# Mutating a minibinder against a GFA family protein

Target, a GFA family protein from Gammaproteobacteria: MAKESKGSCLCGKVAITVTLNNTGLHACHCNTCRKWGGGPLFGYFHEGLIALKGKEYVSTYNSSDWAERSFCKHCGSHLLYKIKGQDIYSISAWILDDVENIHFDSQVFIDKKPAYYSLADKTEEYTEEQVLAMYASESQK

Starting minibinder, 88 residues: GGGSPVAKPLLLAGASQYPPSMRKLARLIEKLVKQGLSEKEIEKRVKKFIKEEAKNYKSEKKKKRFIKMAYRHLKKLIKYYKKKFKNQ

Structure prediction before any mutation:
């Protein structure tokens, strides 16, 4: 049985509750994620409902035509990366406090990662072209 | 279902970075590489696709962005799929 995970932004004004279908941690090294957050985006993939308290403190930035990024407007903590029009998210790993059985699964856009750092864990790694190719093949199912 | 757990983050990453036209482009290149066409012939057909697909854009800004993105990925995708099928 999947367990609810809870968390909040740094200041506590935004609280999140979610039952993760997947506790695999992923990292995105693309330039946009690093510019936005000051480092690779670490997140949990989630499809489905998310319960938020303190929505009046949630601000949204339209980072592209198809995706948006939300953050706490009081403290700046990044919360969600979301596909517009769908309940599909990367939930910031840093705001969830009690995720059980975390496993660092994958790094995407590894070919966009600057040379001056590396993550020590051995994970699946996907280049830009691998991401695009996998995304292209999804509709055949 | 039966999909890999890591496929979902890849789908999210792709959906966040690429419009549907780029999915179509990648599928076309995959098909043409599988057929054994020369790189020159693949490029010719893909450039025709880009021109035709661009006609579907109402926004000149989005149209220019698609075209720029498509040309940036064209040769990279050909190289990727040629390597993928060589290793199979």
């Amino acid at each position: 049985m999947a367990k609810e995970s809870k968390g909040s932004c740094l200041c506590g004004k935004v609280a999140i509750t979610v039952t993760l279908n997947n506790t695999g941690l992923h990292a995105c090294h693309c330039n946009t994620c690093r510019k936005w957050g000051g480092g690779p985006l670490f997140g949990y993939f989630h499809e489905g409902l998310i319960a938020l308290k303190g929505k009046e403190y949630v601000s949204t930035y339209n980072s592209s035509d198809w995706a948006e990024r939300s953050f706490c407007k009081h403290c700046g903590s990044h919360l969600l990366y979301k596909i517009k029009g769908q309940d599909i998210y990367s939930i910031s790993a840093w705001i969830l406090d009690d995720v059980e059985n975390i496993h660092f699964d994958s790094q995407v856009f590894i070919d966009k990662k600057p040379a001056y750092y590396s993550l020590a864990d051995k994970t699946e790694e996907y280049t830009e072209e691998q991401v695009l190719a996998m995304y292209a093949s999804e509709s055949q199912k | 279902g039966g999909g890999s757990p890591v496929a979902k983050p890849l789908l999210l990453a792709g959906a966040s970075q690429y419009p549907p036209s780029m999915r179509k482009l990648a599928r076309l290149i995959e098909k043409l590489v599988k057929q054994g066409l020369s790189e020159k012939e693949i490029e010719k057909r893909v450039k025709k696709f880009i021109k035709e697909e661009a006609k579907n854009y109402k926004s000149e800004k989005k149209k220019k962005r698609f075209i720029k993105m498509a040309y940036r990925h064209l040769k990279k995708l050909i190289k990727y799929y040629k390597k993928k099928f060589k290793n199979q």

The site spans strands, loops and a helix of the target. Binder helix 1 lies across strands bearing target Phe45, Tyr81, Ile83, Val108 and Tyr126. The following loop and binder helices 2 and 4 meet the target helix that runs from Glu128 to Ala136.

All structures and changes in binding described here are computed, with none measured. Mutations are always in the binder, and each mutant is compared with the parent sequence, the best design up to that point.

## The target helix and neighbouring strands

Phenylalanine in place of Ala26 sharply reduces predicted binding. In helix 2, the alanine only grazes target Leu132 and Ala136, and the mutant has no reliable placement on the target. There is probably too little room here for a ring. Ala26 stays.

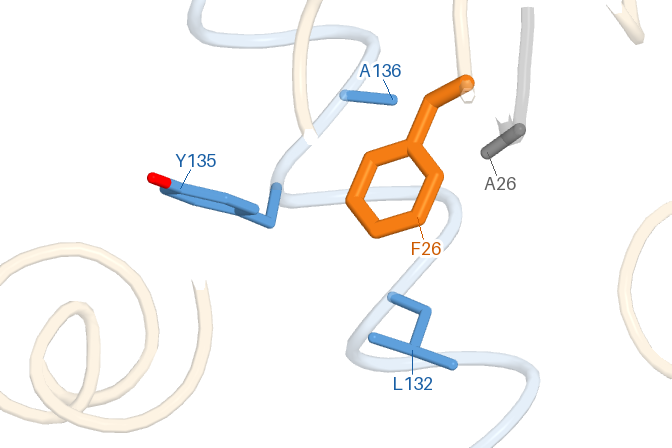
Phenylalanine in place of Ala26, with the old side chain gray, the new one orange, and target Leu132, Tyr135 and Ala136 blue. Throughout, dashed lines are the polar contacts of just the one model drawn; only those that persist from model to model count as bonds in the text.

With phenylalanine in place of Tyr18, the binder is predicted to perform like the parent sequence. The loop tyrosine hydrogen-bonds to target Glu128 and rests against Leu132 and Tyr135. Phenylalanine touches these same residues without the hydrogen bond, suggesting that the hydroxyl adds little. The mutation is not kept.

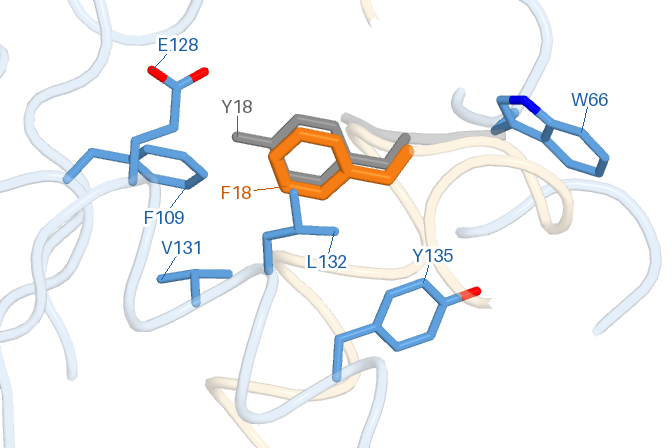
Phenylalanine in place of Tyr18, beside target Glu128, Leu132 and Tyr135.

Against the parent sequence, the mutant with phenylalanine in place of Leu12 wins on predicted affinity. This helix 1 leucine sits against target Phe45, Tyr81, Ile83 and Ser90, and the ring extends that contact to Ile88 and Tyr89. Fuller coverage of a largely hydrophobic patch appears to outweigh a lost backbone hydrogen bond from binder Ala15 to target Trp66. Phe12 is carried forward.

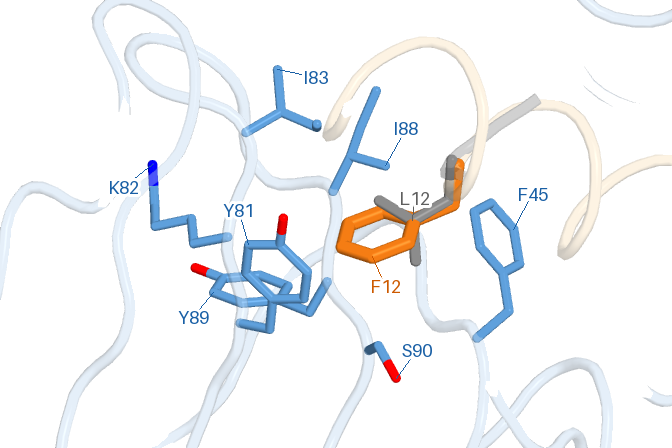
Phenylalanine in place of Leu12, among target Phe45, Tyr81, Ile83, Ile88, Tyr89 and Ser90.

The binder receives glutamate in place of both Tyr18 and Arg23, and lysine in place of Arg27. The predicted outcome is a steep decline. In the parent, Tyr18 contacts target Phe109, Glu128, Leu132 and Tyr135, while the helix 2 arginines hydrogen-bond to the target backbone at Tyr135 and Ala136. No trustworthy complex emerges for the mutant. Lost ring packing and new negative charge near target Glu128 and Glu138 are plausible causes. The parent stands.

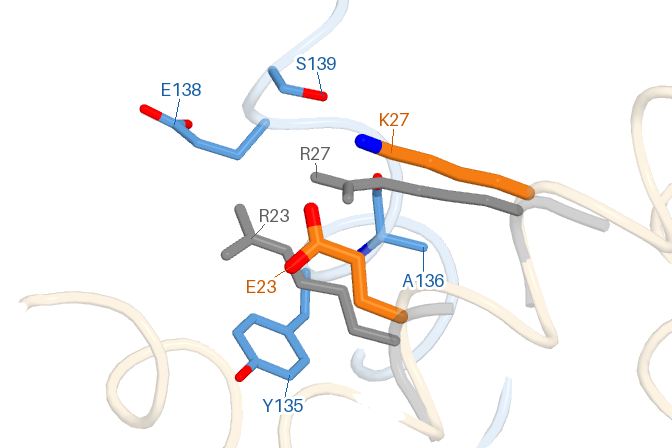
Glutamate in place of Arg23 and lysine in place of Arg27, laid onto the parent's pose near target Tyr135, Ala136 and Glu138.

## Helix 1 and the charged rim

Tyrosine in place of Leu11 basically leaves predicted binding as it was. This helix 1 position keeps its contact with target Glu138 and trades Met134 for Tyr135, while binder Leu10 loses target Val108. The exchange seems roughly even, and Leu11 stays.

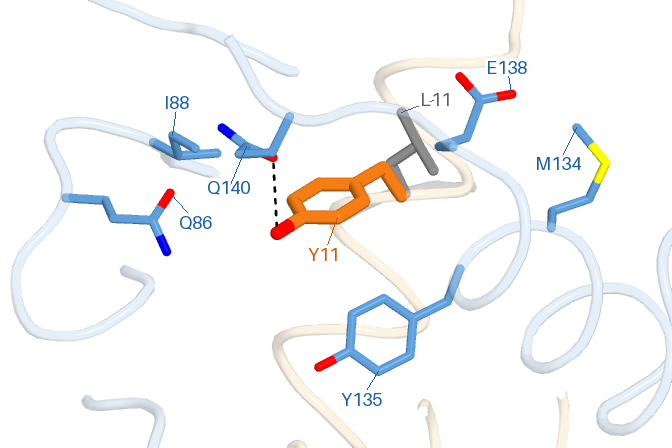
Tyrosine in place of Leu11, near target Met134, Tyr135 and Glu138.

With arginine in place of Lys8, leucine in place of Phe12 and threonine in place of Arg72, the binder is predicted to underperform the parent sequence. Arg8 remains against target Phe45 and adds a salt bridge to Glu47. Leu12 gives up target Tyr81 and Tyr89. In helix 4, Thr72 loses the salt bridge to target Glu128, though it also removes a like charge near Lys112. Undoing the earlier gain at position 12 probably contributes, and the set is dropped.

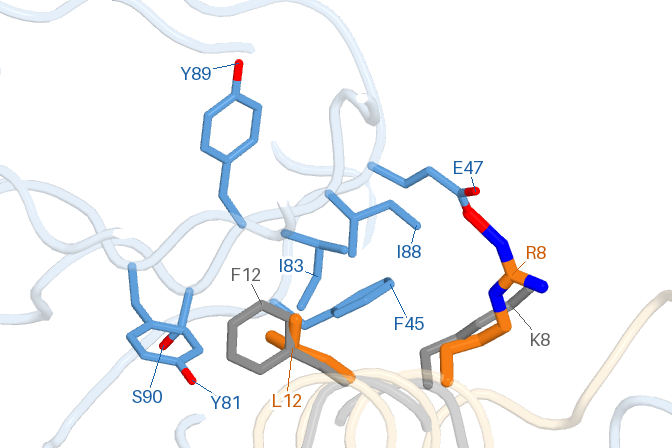
Leucine in place of Phe12 and arginine in place of Lys8, with target Phe45, Glu47, Tyr81 and Tyr89.

The mutant with lysine in place of Arg65 ties with the parent sequence on predicted affinity. Although this helix 4 arginine pairs with target Asp65 in the starting model, neither it nor lysine holds a consistent contact now. Binder Val6 picks up target Ser106 to no evident benefit. Arg65 remains.

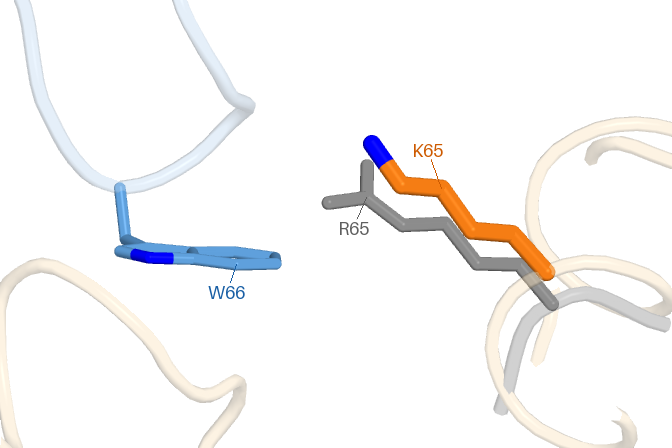
Lysine in place of Arg65, with target Trp66.

The mutation is lysine in place of Arg27, and the predicted outcome is essentially no change. Lysine still leans on target Ala136 but lacks arginine's hydrogen bond to its backbone, so that bond looks dispensable. The parent is retained.

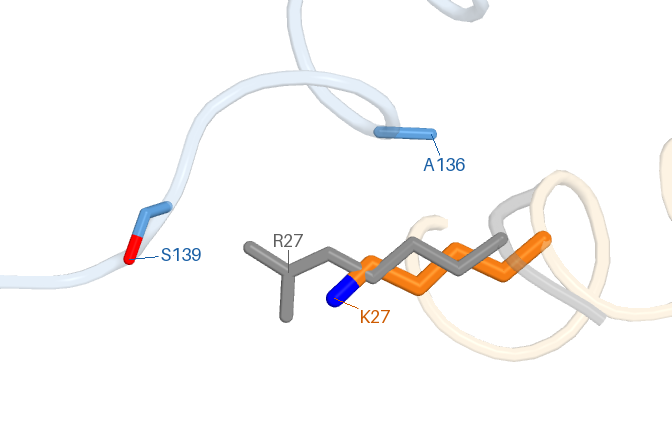
Lysine in place of Arg27, near target Ala136 and Ser139.

## Helix 1, the loop and the flanking helices

Together, leucine in place of Pro9, phenylalanine in place of Tyr18 and glutamine in place of Arg27 boost predicted binding. Leu9 keeps target His26 and swaps Phe45 for Val108. Phe18 preserves the ring packing without the hydrogen bond to target Glu128, and Gln27 preserves the bond to the backbone of target Ala136.

Contacts also change along helix 1: Val6 reaches target Tyr126, Lys8 forms a salt bridge with target Glu47, and Ala15 regains its bond to target Trp66, while Leu10 and Ala13 leave target Val108. Removing proline's backbone constraint may let the helix settle better, but that mutation is not tested alone. All three enter the parent sequence.

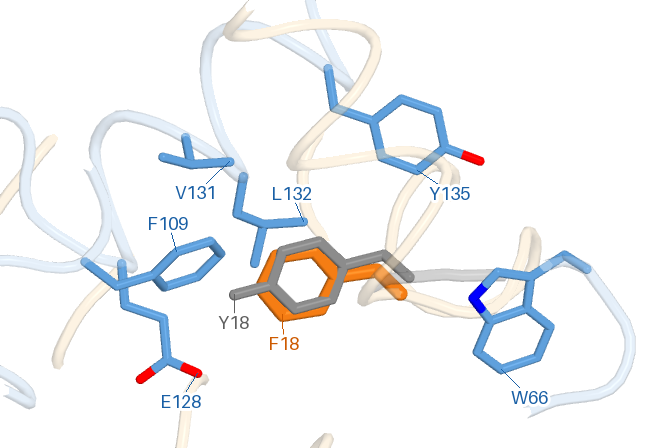
Phenylalanine in place of Tyr18, among target Phe109, Glu128, Leu132 and Tyr135.

With histidine in place of Phe12 and phenylalanine in place of Gly14, the binder is predicted to fall far short of the parent sequence. The more polar histidine holds none of Phe12's contacts on the strands. Gly14 lies lightly against target Val131 and Tyr135, whereas Phe14 meets target His26, Cys28 and Phe109. Binder Leu10, Leu11 and Ser16 also lose contacts. The vacated patch, the added bulk or both may unsettle helix 1, and neither mutation is kept.

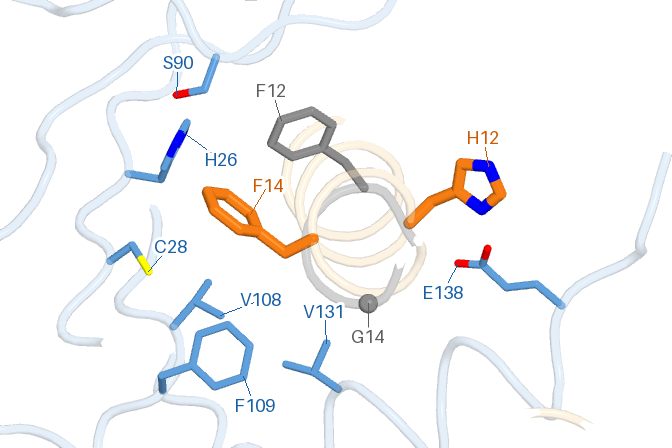
Histidine in place of Phe12 and phenylalanine in place of Gly14, with target His26, Cys28, Ser90 and Phe109.

Against the parent sequence, the mutant with aspartate in place of Ala13 and tyrosine in place of Arg65 loses heavily on predicted affinity. Ala13 just brushes target Phe109 and Val131, as Arg65 does target Trp66. The mutant cannot be placed with confidence. Forcing a carboxylate against nonpolar side chains is a likely cost, though the tyrosine may share responsibility. Both are discarded.

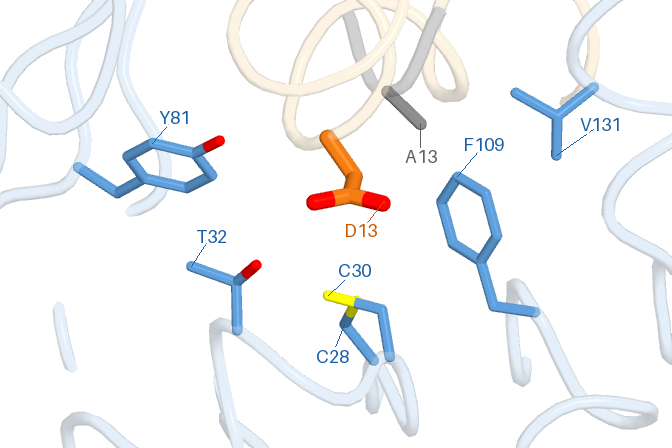
Aspartate in place of Ala13, laid onto the parent's pose near target Cys28, Cys30, Phe109 and Val131.

The binder takes glycine in place of Ala15, glutamine in place of His73 and arginine in place of Leu77. Predicted binding declines greatly, and the binder sits in a different orientation. Ala15's backbone bond to target Trp66 and contact with Tyr135 give way to a backbone bond to target Tyr81. In helix 4, His73 and Leu77 both cover target Glu129 and Leu132, with His73 hydrogen-bonding to the glutamate. Gln73 instead touches target Ala133, and Arg77 bonds to that residue's backbone and to target Ser137. The new polar contacts apparently cannot replace the packing, and glycine may also loosen helix 1. The parent stands.

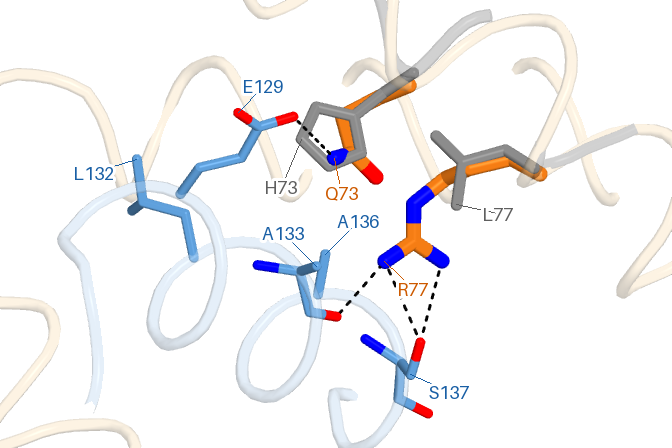
Glutamine in place of His73 and arginine in place of Leu77, with the old binder laid onto the new pose beside target Glu129, Leu132, Ala133 and Ser137.

Phenylalanine in place of Leu10, with tryptophan in place of Phe18, strongly reduces predicted binding. Leu10 nestles against target Tyr126 and Met134, but Phe10 merely skims target Val131. Trp18 keeps to the target helix, gaining Val131 and losing Phe109. The binder shifts, and its Phe12 comes away from target Phe45 and Ile88. One or both new rings may be too bulky, and neither is retained.

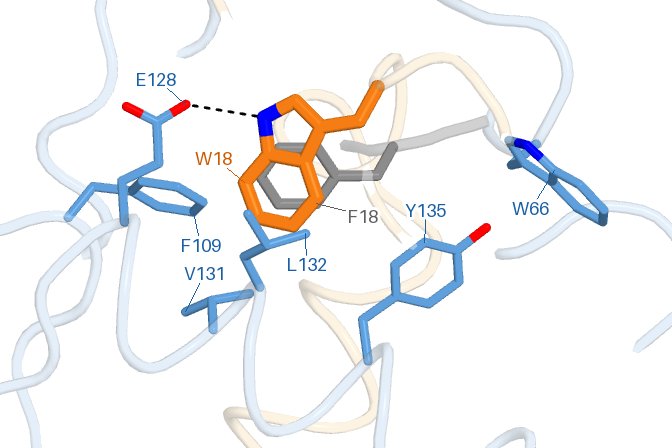
Tryptophan in place of Phe18, among target Phe109, Glu128, Val131, Leu132 and Tyr135.

With methionine in place of Leu10 and tyrosine in place of Leu11, the binder is predicted to outperform the parent sequence. Flexible Met10 keeps target Tyr126 and Met134 and adds Val108 and Val131. Tyr11 leaves target Met134, keeps Glu138, reaches Ile88, Tyr135 and Gln140, and hydrogen-bonds to Gln86. Binder Ala15 gains target Ile83, while binder Ser16 loses a hydrogen bond to target Tyr81. Since Tyr11 alone is neutral in an earlier parent, the gain may come from methionine, the pairing or the changed background. Both are carried forward.

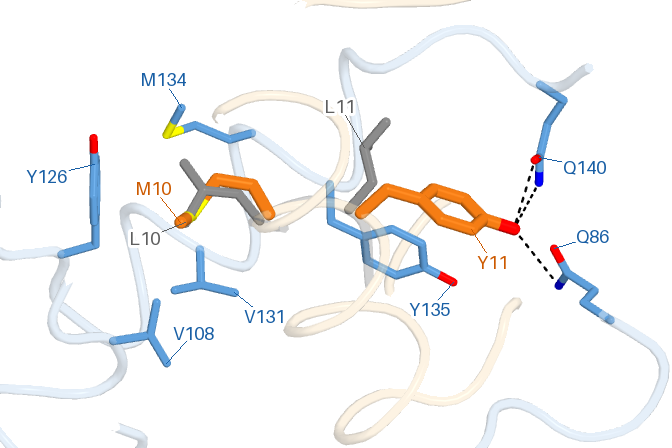
Methionine in place of Leu10 and tyrosine in place of Leu11, with target Gln86, Val108, Tyr126, Met134 and Tyr135.

The mutant with leucine in place of Ala26, glutamate in place of Gln27 and lysine in place of Arg72 loses by a wide margin on predicted affinity. Leu26 keeps target Leu132 and adds Ala136, whereas Glu27 loses both the packing and the hydrogen bond at target Ala136. Lys72 retains arginine's charge contacts. Binder Arg23 switches a hydrogen bond from the backbone of target Glu138 to Ser139, and binder Tyr80 leaves target Gln130. Crowding at position 26 could contribute, as could glutamate's inability to donate a hydrogen bond. The set is dropped.

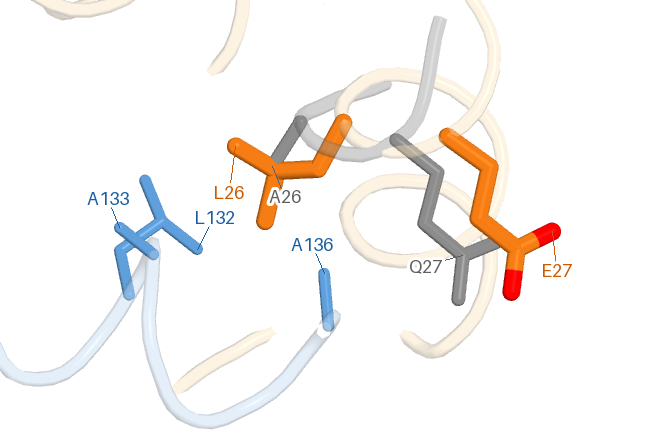
Leucine in place of Ala26 and glutamate in place of Gln27, beside target Leu132, Ala133 and Ala136.

## The strand surface and the target's tail

Phenylalanine in place of Leu9 brings a predicted decline in binding. Leucine touches target His26, and the ring adds Phe45 and Val108. However, binder Val6 loses target Tyr126, and binder Tyr11 loses target Gln86 and Ile88. The local gain seems to cost fit elsewhere along helix 1, and Leu9 stays.

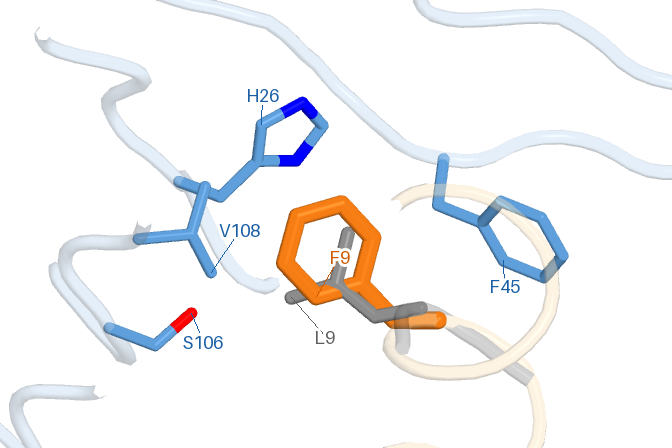
Phenylalanine in place of Leu9, with target His26, Phe45, Ser106 and Val108.

Methionine in place of Phe12, with glutamate in place of Arg23, reduces predicted binding. Met12 covers most of the strand patch but misses target Tyr81. Glu23 stays against target Tyr135 and Ala136 and reaches Ser139, yet cannot donate arginine's hydrogen bonds to the target backbone at Tyr135 and Glu138. Other contacts come and go, so either mutation could be responsible. Neither is kept.

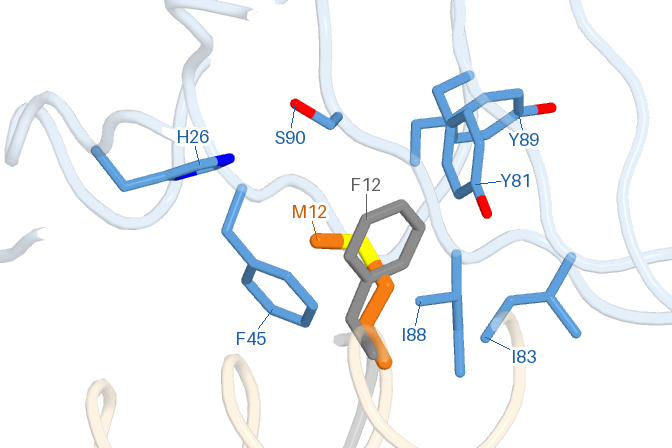
Methionine in place of Phe12, among target Phe45, Tyr81, Ile83 and Ile88.

With glutamine in place of Gly3, the binder is predicted to perform like the parent sequence. This N-terminal loop position hardly reaches target Glu138, and glutamine adds only a glancing approach to target Ser139. Binder Phe18 loses target Tyr135 without an evident penalty, which the contacts do not explain. Gly3 stays.

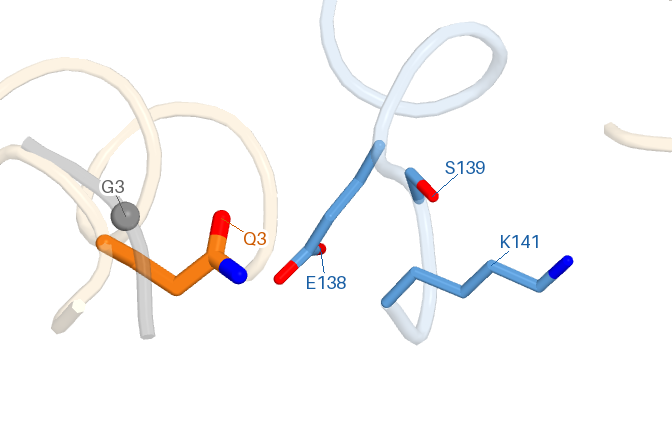
Glutamine in place of Gly3, near target Glu138, Ser139 and Lys141.

## The whole interface

The best design carries leucine in place of Pro9, methionine in place of Leu10, tyrosine in place of Leu11, phenylalanine in place of both Leu12 and Tyr18, and glutamine in place of Arg27. It is predicted to bind far better than the start, with a confidently modelled interface.

Final sequence: GGGSPVAKLMYFAGASQFPPSMRKLAQLIEKLVKQGLSEKEIEKRVKKFIKEEAKNYKSEKKKKRFIKMAYRHLKKLIKYYKKKFKNQ

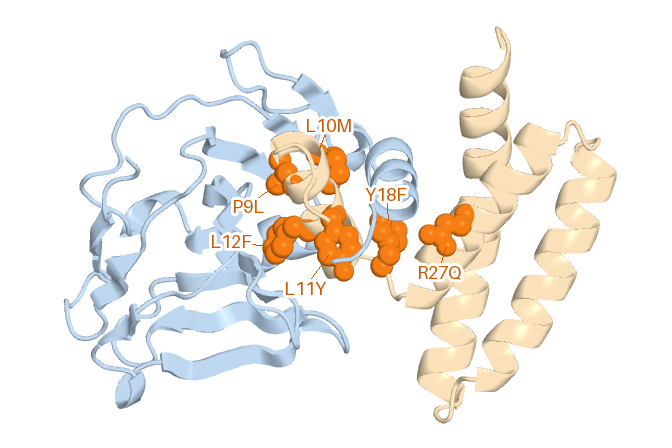
The final complex, with the target pale blue, the binder pale orange and the side chains that differ from the start as orange spheres.

The predictions favor a binder whose helix 1 fits hydrophobic side chains closely to the target's strands. Phenylalanine at position 12, on the patch around target Phe45, Tyr81 and Ile88, has the clearest support because it helps on its own. Leucine at 9, flexible methionine at 10 and hydrogen-bonding tyrosine at 11 are favored as parts of combinations.

Along the target helix, the predictions favor phenylalanine or tyrosine at binder position 18 and a small residue at 26. The best models also keep Arg23 bonded to the target backbone, a hydrogen-bond donor at 27, and His73 and Leu77 against target Leu132, though none of these is shown to be necessary alone. The single mutations at binder positions 3 and 65 make little predicted difference.

The predictions disfavor phenylalanine at binder positions 9 and 26. Less certainly, since the evidence comes from combined mutations, they argue against larger rings at 10, 14 and 18, polar replacements at 12 and 77, and acidic side chains at 13, 18, 23 and 27.